Substitutions in a minibinder against ATP synthase subunit delta

The target is ATP synthase subunit delta from Bacteroidota, possibly a single domain of it.

Target sequence: MLRETRVASRYAKSFIGLCIDQGKLEEAYNDMSLIVDTCAGSKELKLLLKSPIIKPEKKVKVFKEVFSKHIGTLSNTFISIITKHGRENYLAEIAIQFQQQYKEHKKIITAIVSSAAGLDENIRSAVLKTIEDSVKSEVELLEKKNEKLIGGLVIRIGDKQYDASIQRSINDLKKTFNQRHFTAN

Starting binder sequence: QPEFFDQPENNPEAKLEIADFFASGYPSDEEIEEFFKELFKGVKDGEELAKEYAKVYIKLFRLLRDI

This is the structural model for those sequences.
Amino acid sequence: MLRETRVASRYAKSFIGLCIDQGKLEEAYNDMSLIVDTCAGSKELKLLLKSPIIKPEKKVKVFKEVFSKHIGTLSNTFISIITKHGRENYLAEIAIQFQQQYKEHKKIITAIVSSAAGLDENIRSAVLKTIEDSVKSEVELLEKKNEKLIGGLVIRIGDKQYDASIQRSINDLKKTFNQRHFTAN
Amino acid sequence: QPEFFDQPENNPEAKLEIADFFASGYPSDEEIEEFFKELFKGVKDGEELAKEYAKVYIKLFRLLRDI
């Protein structure tokens, strides 16, 4: 992976995460696709993005003329911030990486977790991490209550179902979760 | 799209003011909060909108700073 692709990938990861949390994923995907298409079709815009001489404020004014009417407020502000921070030269690659990460997100494995009383945040995080480690993929965790369960969890992934004791597994998950966060940076 | 994010999307001037604010400096959380408070002054449910937008854009700014 090229160094520029790695940097662009980190920006895309941060932005797509926020867009998902805010319910703006599809809008942002359309916005990033527009940026990719516009950059591919405009030599002048590519030159502007790479120019070290043009002041960031001027670049933002051009971005407003080109994109502002056609993209959402969150995407428009994202462009302004990265331009202020001197990262606008990665804009096209960030948009490409966003498109790739969008496609990966749409393939996220769904896990349904049933419990008698629901999951507190610590247990939820621990269960999520155990499932992700088992399937070697990112997992969307959907919680359901089933009052017929007594202290246990039922986890469904696709057509497979798992029944797990909660207390011992939770302690092991908490240790793994805390250790991973310290090392992941 | 969710209703509480529609007003700036239907107001090109507000969209541009938000972009300009973030392009012009390195605002603190408090400066971001005050900006949105002023932006939505006199708007229906403006205090609630200002809080929601400030929360989102503070998070956006922090995420991009940490890269």

Every structure and every effect on binding described here is computed rather than measured.

Mutant 1. The first substitution is A19N. Ala19, in helix 1 of the binder, rests against the target's Asn76, and its backbone hydrogen-bonds to the target's Ser80. In the prediction, A19N appears highly detrimental to binding. The mutant cannot be placed reliably on the target, so it has no contacts to interpret. A plausible inference is that the helix approaches too closely here to admit much more than a methyl group. The starting design remains the parent sequence.

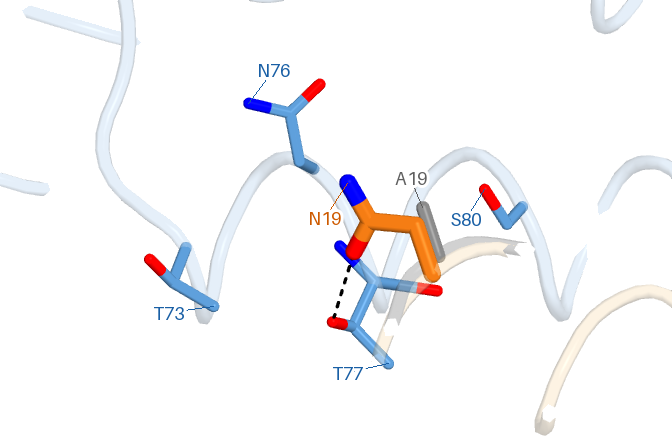
A19N near the target's Asn76 and Ser80, with the old side chain in gray, the new one in orange and target residues in blue. In every panel, a dashed line is a polar contact in that particular model; the text follows the consensus of the predictions, so the two can differ.

Mutant 2. Glu9, in a binder loop, hydrogen-bonds to the target's Thr73 but also lies near the like-charged Glu27. When the E9F mutant is assessed, it is predicted to bind far less strongly than the parent sequence. Its position on the target is uncertain. Phenylalanine removes any repulsion, but it also gives up the hydrogen bond and brings a bulky ring into polar surroundings, which may cost more. Glu9 stays.

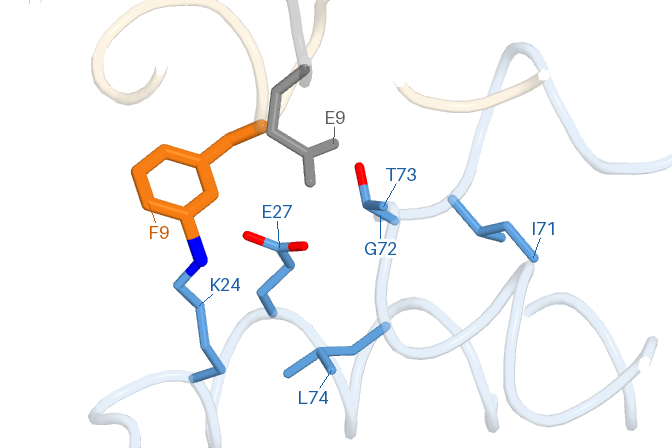
E9F with the target's Lys24, Glu27 and Thr73.

Mutant 3. A change is made in binder helix 3: L60R. Leu60 nestles among the target's Phe15, Leu18, Thr77, Phe78 and Ile81, a largely hydrophobic pocket. The predicted outcome for binding is a steep decline, and no trustworthy arrangement of the complex emerges. Burying a long, charged side chain strips it of water, and this pocket probably offers little in return. The substitution is dropped.

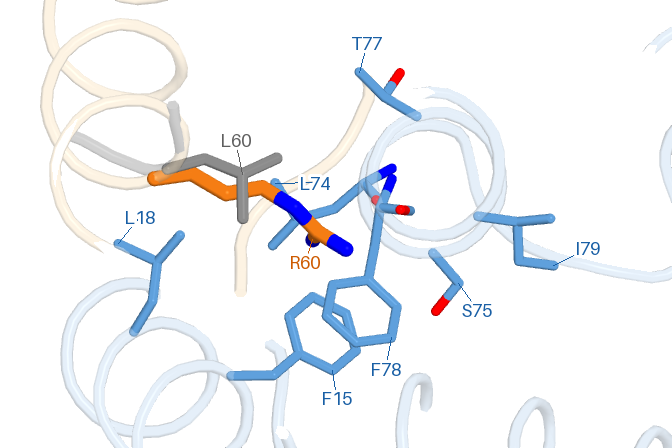
L60R overlaid on the parent pose, near the target's Phe15, Leu18, Thr77 and Phe78.

Mutant 4. Lys15, in binder helix 1, lies along the target's Thr73 and hydrogen-bonds to the backbone of Ser68 and Ile71. If K15L is applied, binding is expected to fall sharply. The mutant has no well-defined docking position. Leucine can supply nonpolar contact, but it has nothing like lysine's amino group to donate hydrogen bonds to backbone carbonyls, and that is the likely deficit. Lys15 is retained.

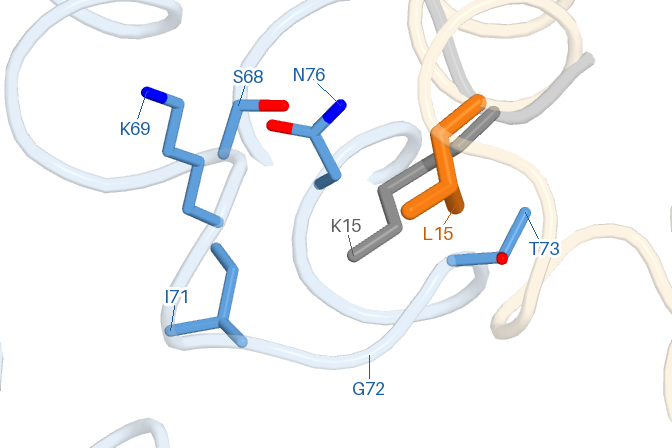
K15L overlaid on the parent pose, beside the target's Ser68, Ile71 and Thr73.

Mutant 5. Ser24, in the binder loop after helix 1, only grazes the target's Lys84. The short version for S24P: likely much worse binding. No dependable model of the complex results, and so slight a contact does not explain the loss. Proline restricts backbone angles and lacks an amide hydrogen, so it may distort the loop or the end of the helix. The parent sequence is unchanged.

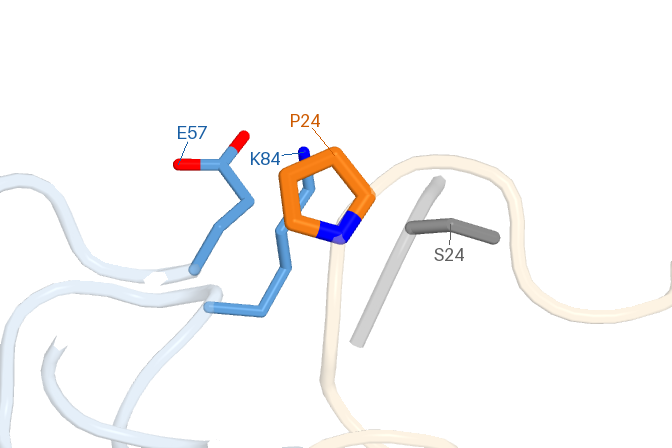
S24P overlaid on the parent pose, with the target's Glu57 and Lys84.

Mutant 6. Tyr57, in binder helix 3, covers the target's Thr73, Leu74 and Thr77 and hydrogen-bonds to the backbone of Leu74. Relative to the parent sequence, Y57V seems in the prediction to strongly disfavor complex formation. Where this mutant would sit is unclear. Valine has neither the reach and broad face of the ring nor its hydroxyl, and it suits helices poorly, any of which could contribute. Tyr57 stays.

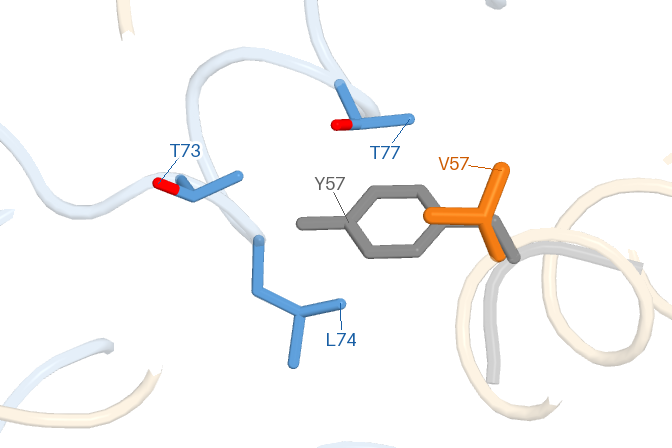
Y57V facing the target's Thr73, Leu74 and Thr77.

Mutant 7. A19I returns to the binder alanine that lies against the target's Asn76 and bonds through its backbone to Ser80. As modelled, A19I appears very harmful to binding. The binder adopts a different pose, in which Ile19 meets the target's Ser14 and Leu18. A polar and a nonpolar replacement have now both fared badly, which suggests that the original site is limited by size more than by polarity. Alanine is kept.

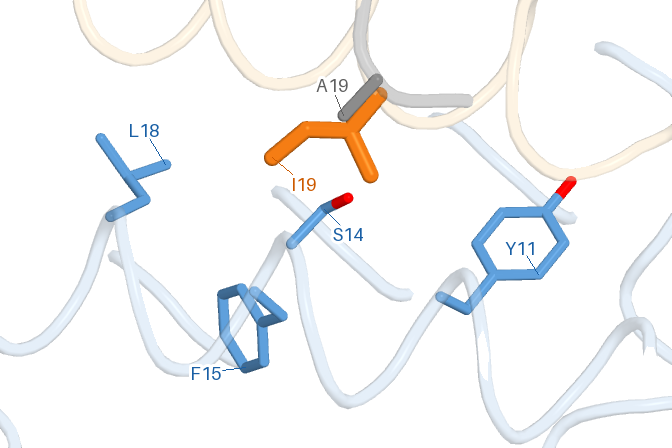
A19I with the parent binder overlaid on the mutant's pose, near the target's Ser14 and Leu18.

Mutant 8. Ile67, the binder's C-terminal residue, leans on the target's Arg10 and Tyr11. Assessed for binding, the I67F mutant is predicted to hold the target less strongly than the parent sequence. Phe67 touches the same two residues, and the binder's Pro8 gains a contact with the target's Thr73. These contacts do not explain the decline, though a flat, rigid ring may fit here less well than an aliphatic side chain. The substitution is discarded.

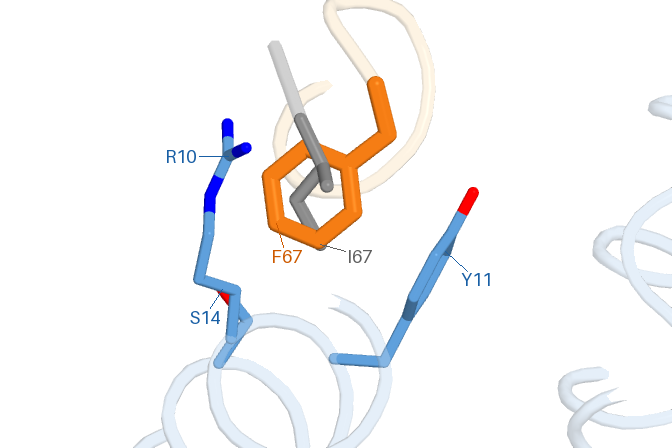
I67F next to the target's Arg10, Tyr11 and Ser14.

Mutant 9. The binder now receives E17R, at a helix 1 position where glutamate makes no consistent contact with the target. The predicted outcome for binding is an improvement. Arg17 makes no consistent contact either, so the interface offers no direct explanation. Reversing the charge might ease repulsion within this acidic binder and steady its fold, but that is conjecture. E17R is carried forward, and this mutant becomes the parent sequence.

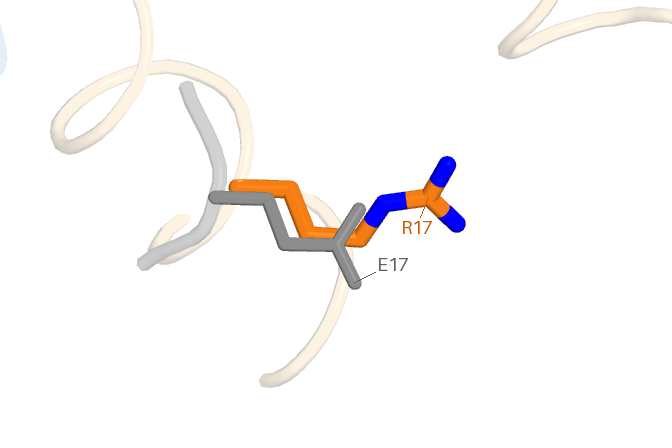
E17R on the binder, with no target residue near enough to be drawn.

Mutant 10. In the new parent sequence, the binder's Lys15 still hydrogen-bonds to the backbone of the target's Ser68 and Ile71, and it touches Thr73 and Asn76. If K15R is applied, computed binding goes down steeply. Arg15 keeps only the Thr73 contact and forms neither hydrogen bond. Taken with K15L, this implies that positive charge alone is insufficient: the site probably needs a compact amino group at just the reach of lysine. Lys15 stays.

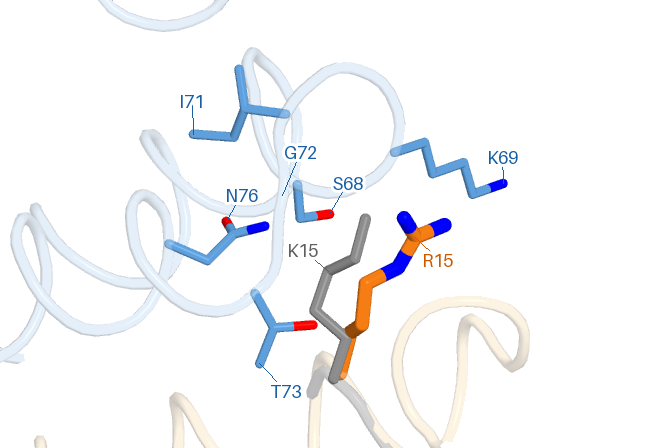
K15R among the target's Ser68, Ile71, Thr73 and Asn76.

Mutant 11. The binder's Tyr57 lies against the target's Leu74 and Thr77 in the current parent sequence. In short, Y57L likely means worse binding, according to the prediction. Leu57 reaches only Thr77. Elsewhere, the binder's Glu9 trades a salt bridge with the target's Lys24 for hydrogen bonds to Thr73, and the Ala19 backbone gains a bond to the target's Ser80. Leucine and valine both fall short of tyrosine, which suggests that a large ring is needed to span this patch. Tyrosine is retained.

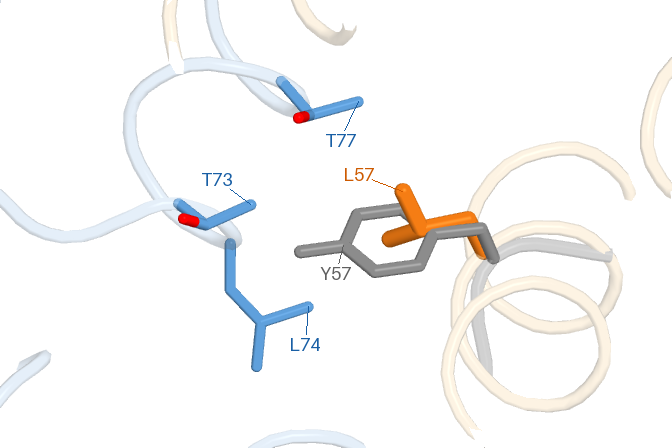
Y57L opposite the target's Thr73, Leu74 and Thr77.

Mutant 12. L60V alters the binder leucine that occupies the pocket formed by the target's Phe15, Leu18, Thr77, Phe78 and Ile81. Compared with the parent sequence, L60V is predicted to heavily disfavor complex formation. The mutant finds no convincing placement. Valine is nonpolar but shorter, and it branches close to the backbone, so it probably leaves the pocket underfilled. Read alongside L60R, the result suggests that both hydrophobicity and shape matter. Leu60 stays.

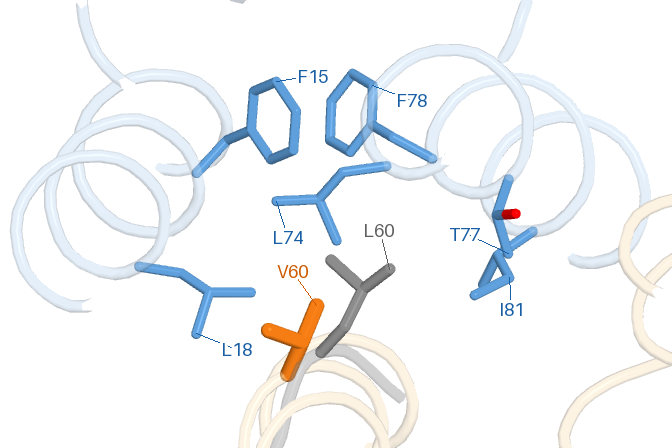
L60V overlaid on the parent pose, amid the target's Phe15, Leu18, Phe78 and Ile81.

Mutant 13. I67L revisits the binder's terminal isoleucine, which contacts the target's Arg10 and Tyr11. In the prediction, I67L appears essentially inconsequential for binding. Leu67 keeps both contacts. The two isomers have the same bulk, and this site seems to accept either branching pattern, although it is less tolerant of phenylalanine. With nothing gained, the parent sequence keeps Ile67.

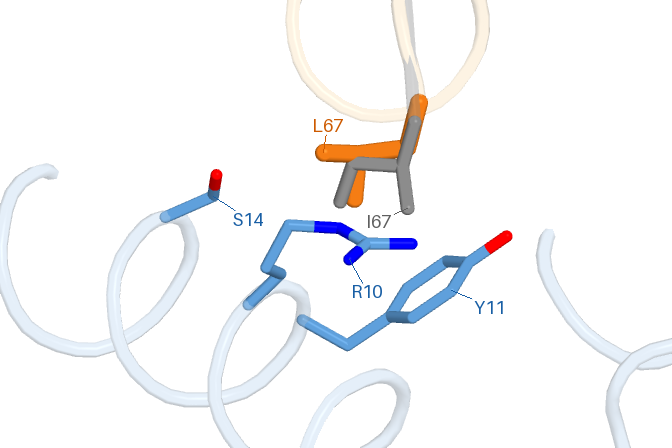
I67L beside the target's Arg10, Tyr11 and Ser14.

Mutant 14. Val56, in binder helix 3, touches the target's Gln22. When binding is assessed for V56L, the mutant is predicted to bind less strongly than the parent sequence. Leu56 reaches more of the target, meeting Leu18, Lys24 and Leu74 as well as Gln22, and the binder's Lys15 gains a contact with the target's Ser68. However, the binder's Ala23 leaves the target's Val60, and its Lys59 loses a salt bridge to the target's Asp21. The larger side chain may nudge the binder out of register, so that local gains are paid for elsewhere. Val56 is kept.

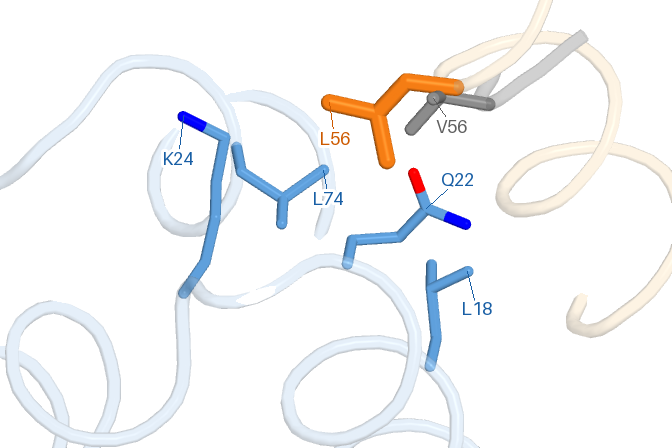
V56L with the target's Leu18, Gln22, Lys24 and Leu74.

Mutant 15. Another change is made in binder helix 3: F61E. Phe61 rests on the target's Ile81 and His85. The computed outcome for binding is an improvement. Glu61 forms a salt bridge with the target's Lys84, and the backbones of the binder's Phe22 and Gly25 gain hydrogen bonds to that same lysine. The binder's Tyr26 loses its contact with Lys84, and Lys15 its contact with the target's Asn76. The carboxylate plausibly holds the flexible lysine where the backbone can also engage it, outweighing the lost nonpolar contact. F61E joins E17R in the parent sequence.

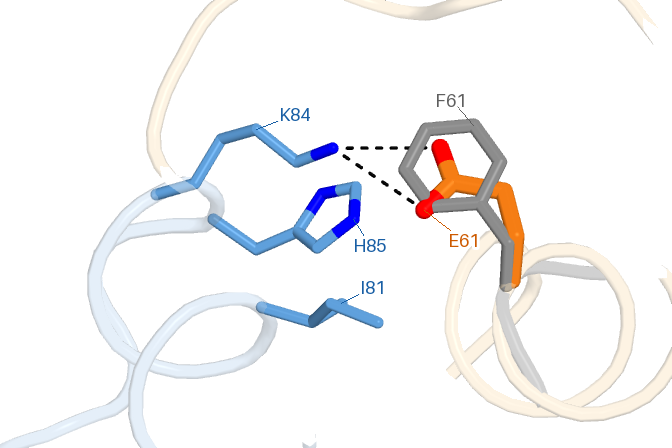
F61E near the target's Ile81, Lys84 and His85.

Mutant 16. Leu64, in binder helix 3, fits against the target's Tyr11, Phe78 and Ile81. If L64S is applied, binding is expected to go down. Ser64 touches Tyr11 and His85 but no longer reaches Phe78 or Ile81. The binder's Tyr26 gains a hydrogen bond to the backbone of the target's Lys84, and its Leu63 meets the target's Ser14. These additions apparently cannot make up for a small polar side chain facing a hydrophobic surface. Leu64 stays.

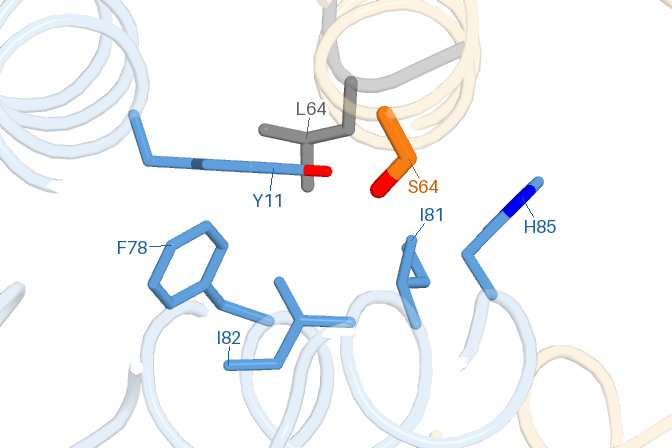
L64S facing the target's Tyr11, Phe78, Ile81 and His85.

Mutant 17. Lys59, in binder helix 3, lies across the target's Leu18 and forms a salt bridge with Asp21. The short version for K59A: predicted binding is much worse. Ala59 just brushes Leu18, and the salt bridge is gone, although the binder's Glu9 gains a hydrogen bond to the target's Thr73 and its Tyr26 regains contact with the target's Lys84. Lysine probably does two jobs here, covering a nonpolar residue with its stem and pairing with an acid at its tip. The substitution removes both, so their shares cannot be separated. Lys59 is retained.

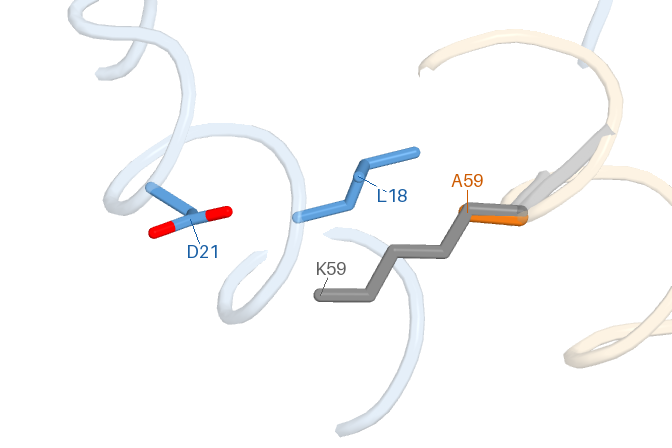
K59A beside the target's Leu18 and Asp21.

The best design overall is mutant 15, which carries E17R and F61E. It is predicted to bind far better than the starting design, and its interface is modelled with confidence.

Final binder sequence: QPEFFDQPENNPEAKLRIADFFASGYPSDEEIEEFFKELFKGVKDGEELAKEYAKVYIKLERLLRDI

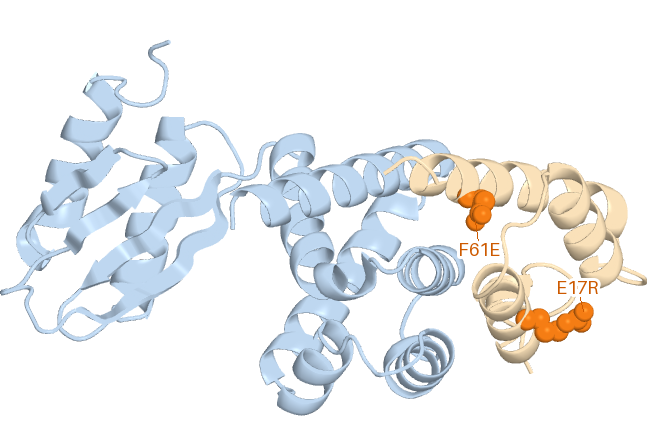
The whole final complex, with the target in pale blue, the binder in pale orange and the side chains changed by E17R and F61E as orange spheres.

For this target, the predictions favor a hydrophobic center supplied by binder helix 3. Leu60 fills the pocket around the target's Phe15, Leu18, Phe78 and Ile81, Leu64 extends the cover toward the target's Tyr11, and the ring of Tyr57 spans the target's Leu74 and Thr77. At binder position 67, isoleucine and leucine serve about equally well.

Around that center, the predictions favor well-placed polar groups: binder Lys15 for the target backbone at Ser68 and Ile71, Lys59 for the target's Asp21, and Glu61 for the target's Lys84. The binder's Glu9, which pairs with the target's Lys24 in the final model, is preferred to phenylalanine. Arg17 is also favored, though it has no consistent target contact.

The predictions argue against enlarging the binder's Ala19 or Val56, shrinking Tyr57, Lys59, Leu60 or Leu64, burying a charge at position 60, and placing proline at 24 or phenylalanine at 67. They also caution against swaps that merely look conservative, such as K15R and L60V, at sites where the exact length and shape of a side chain appear to matter.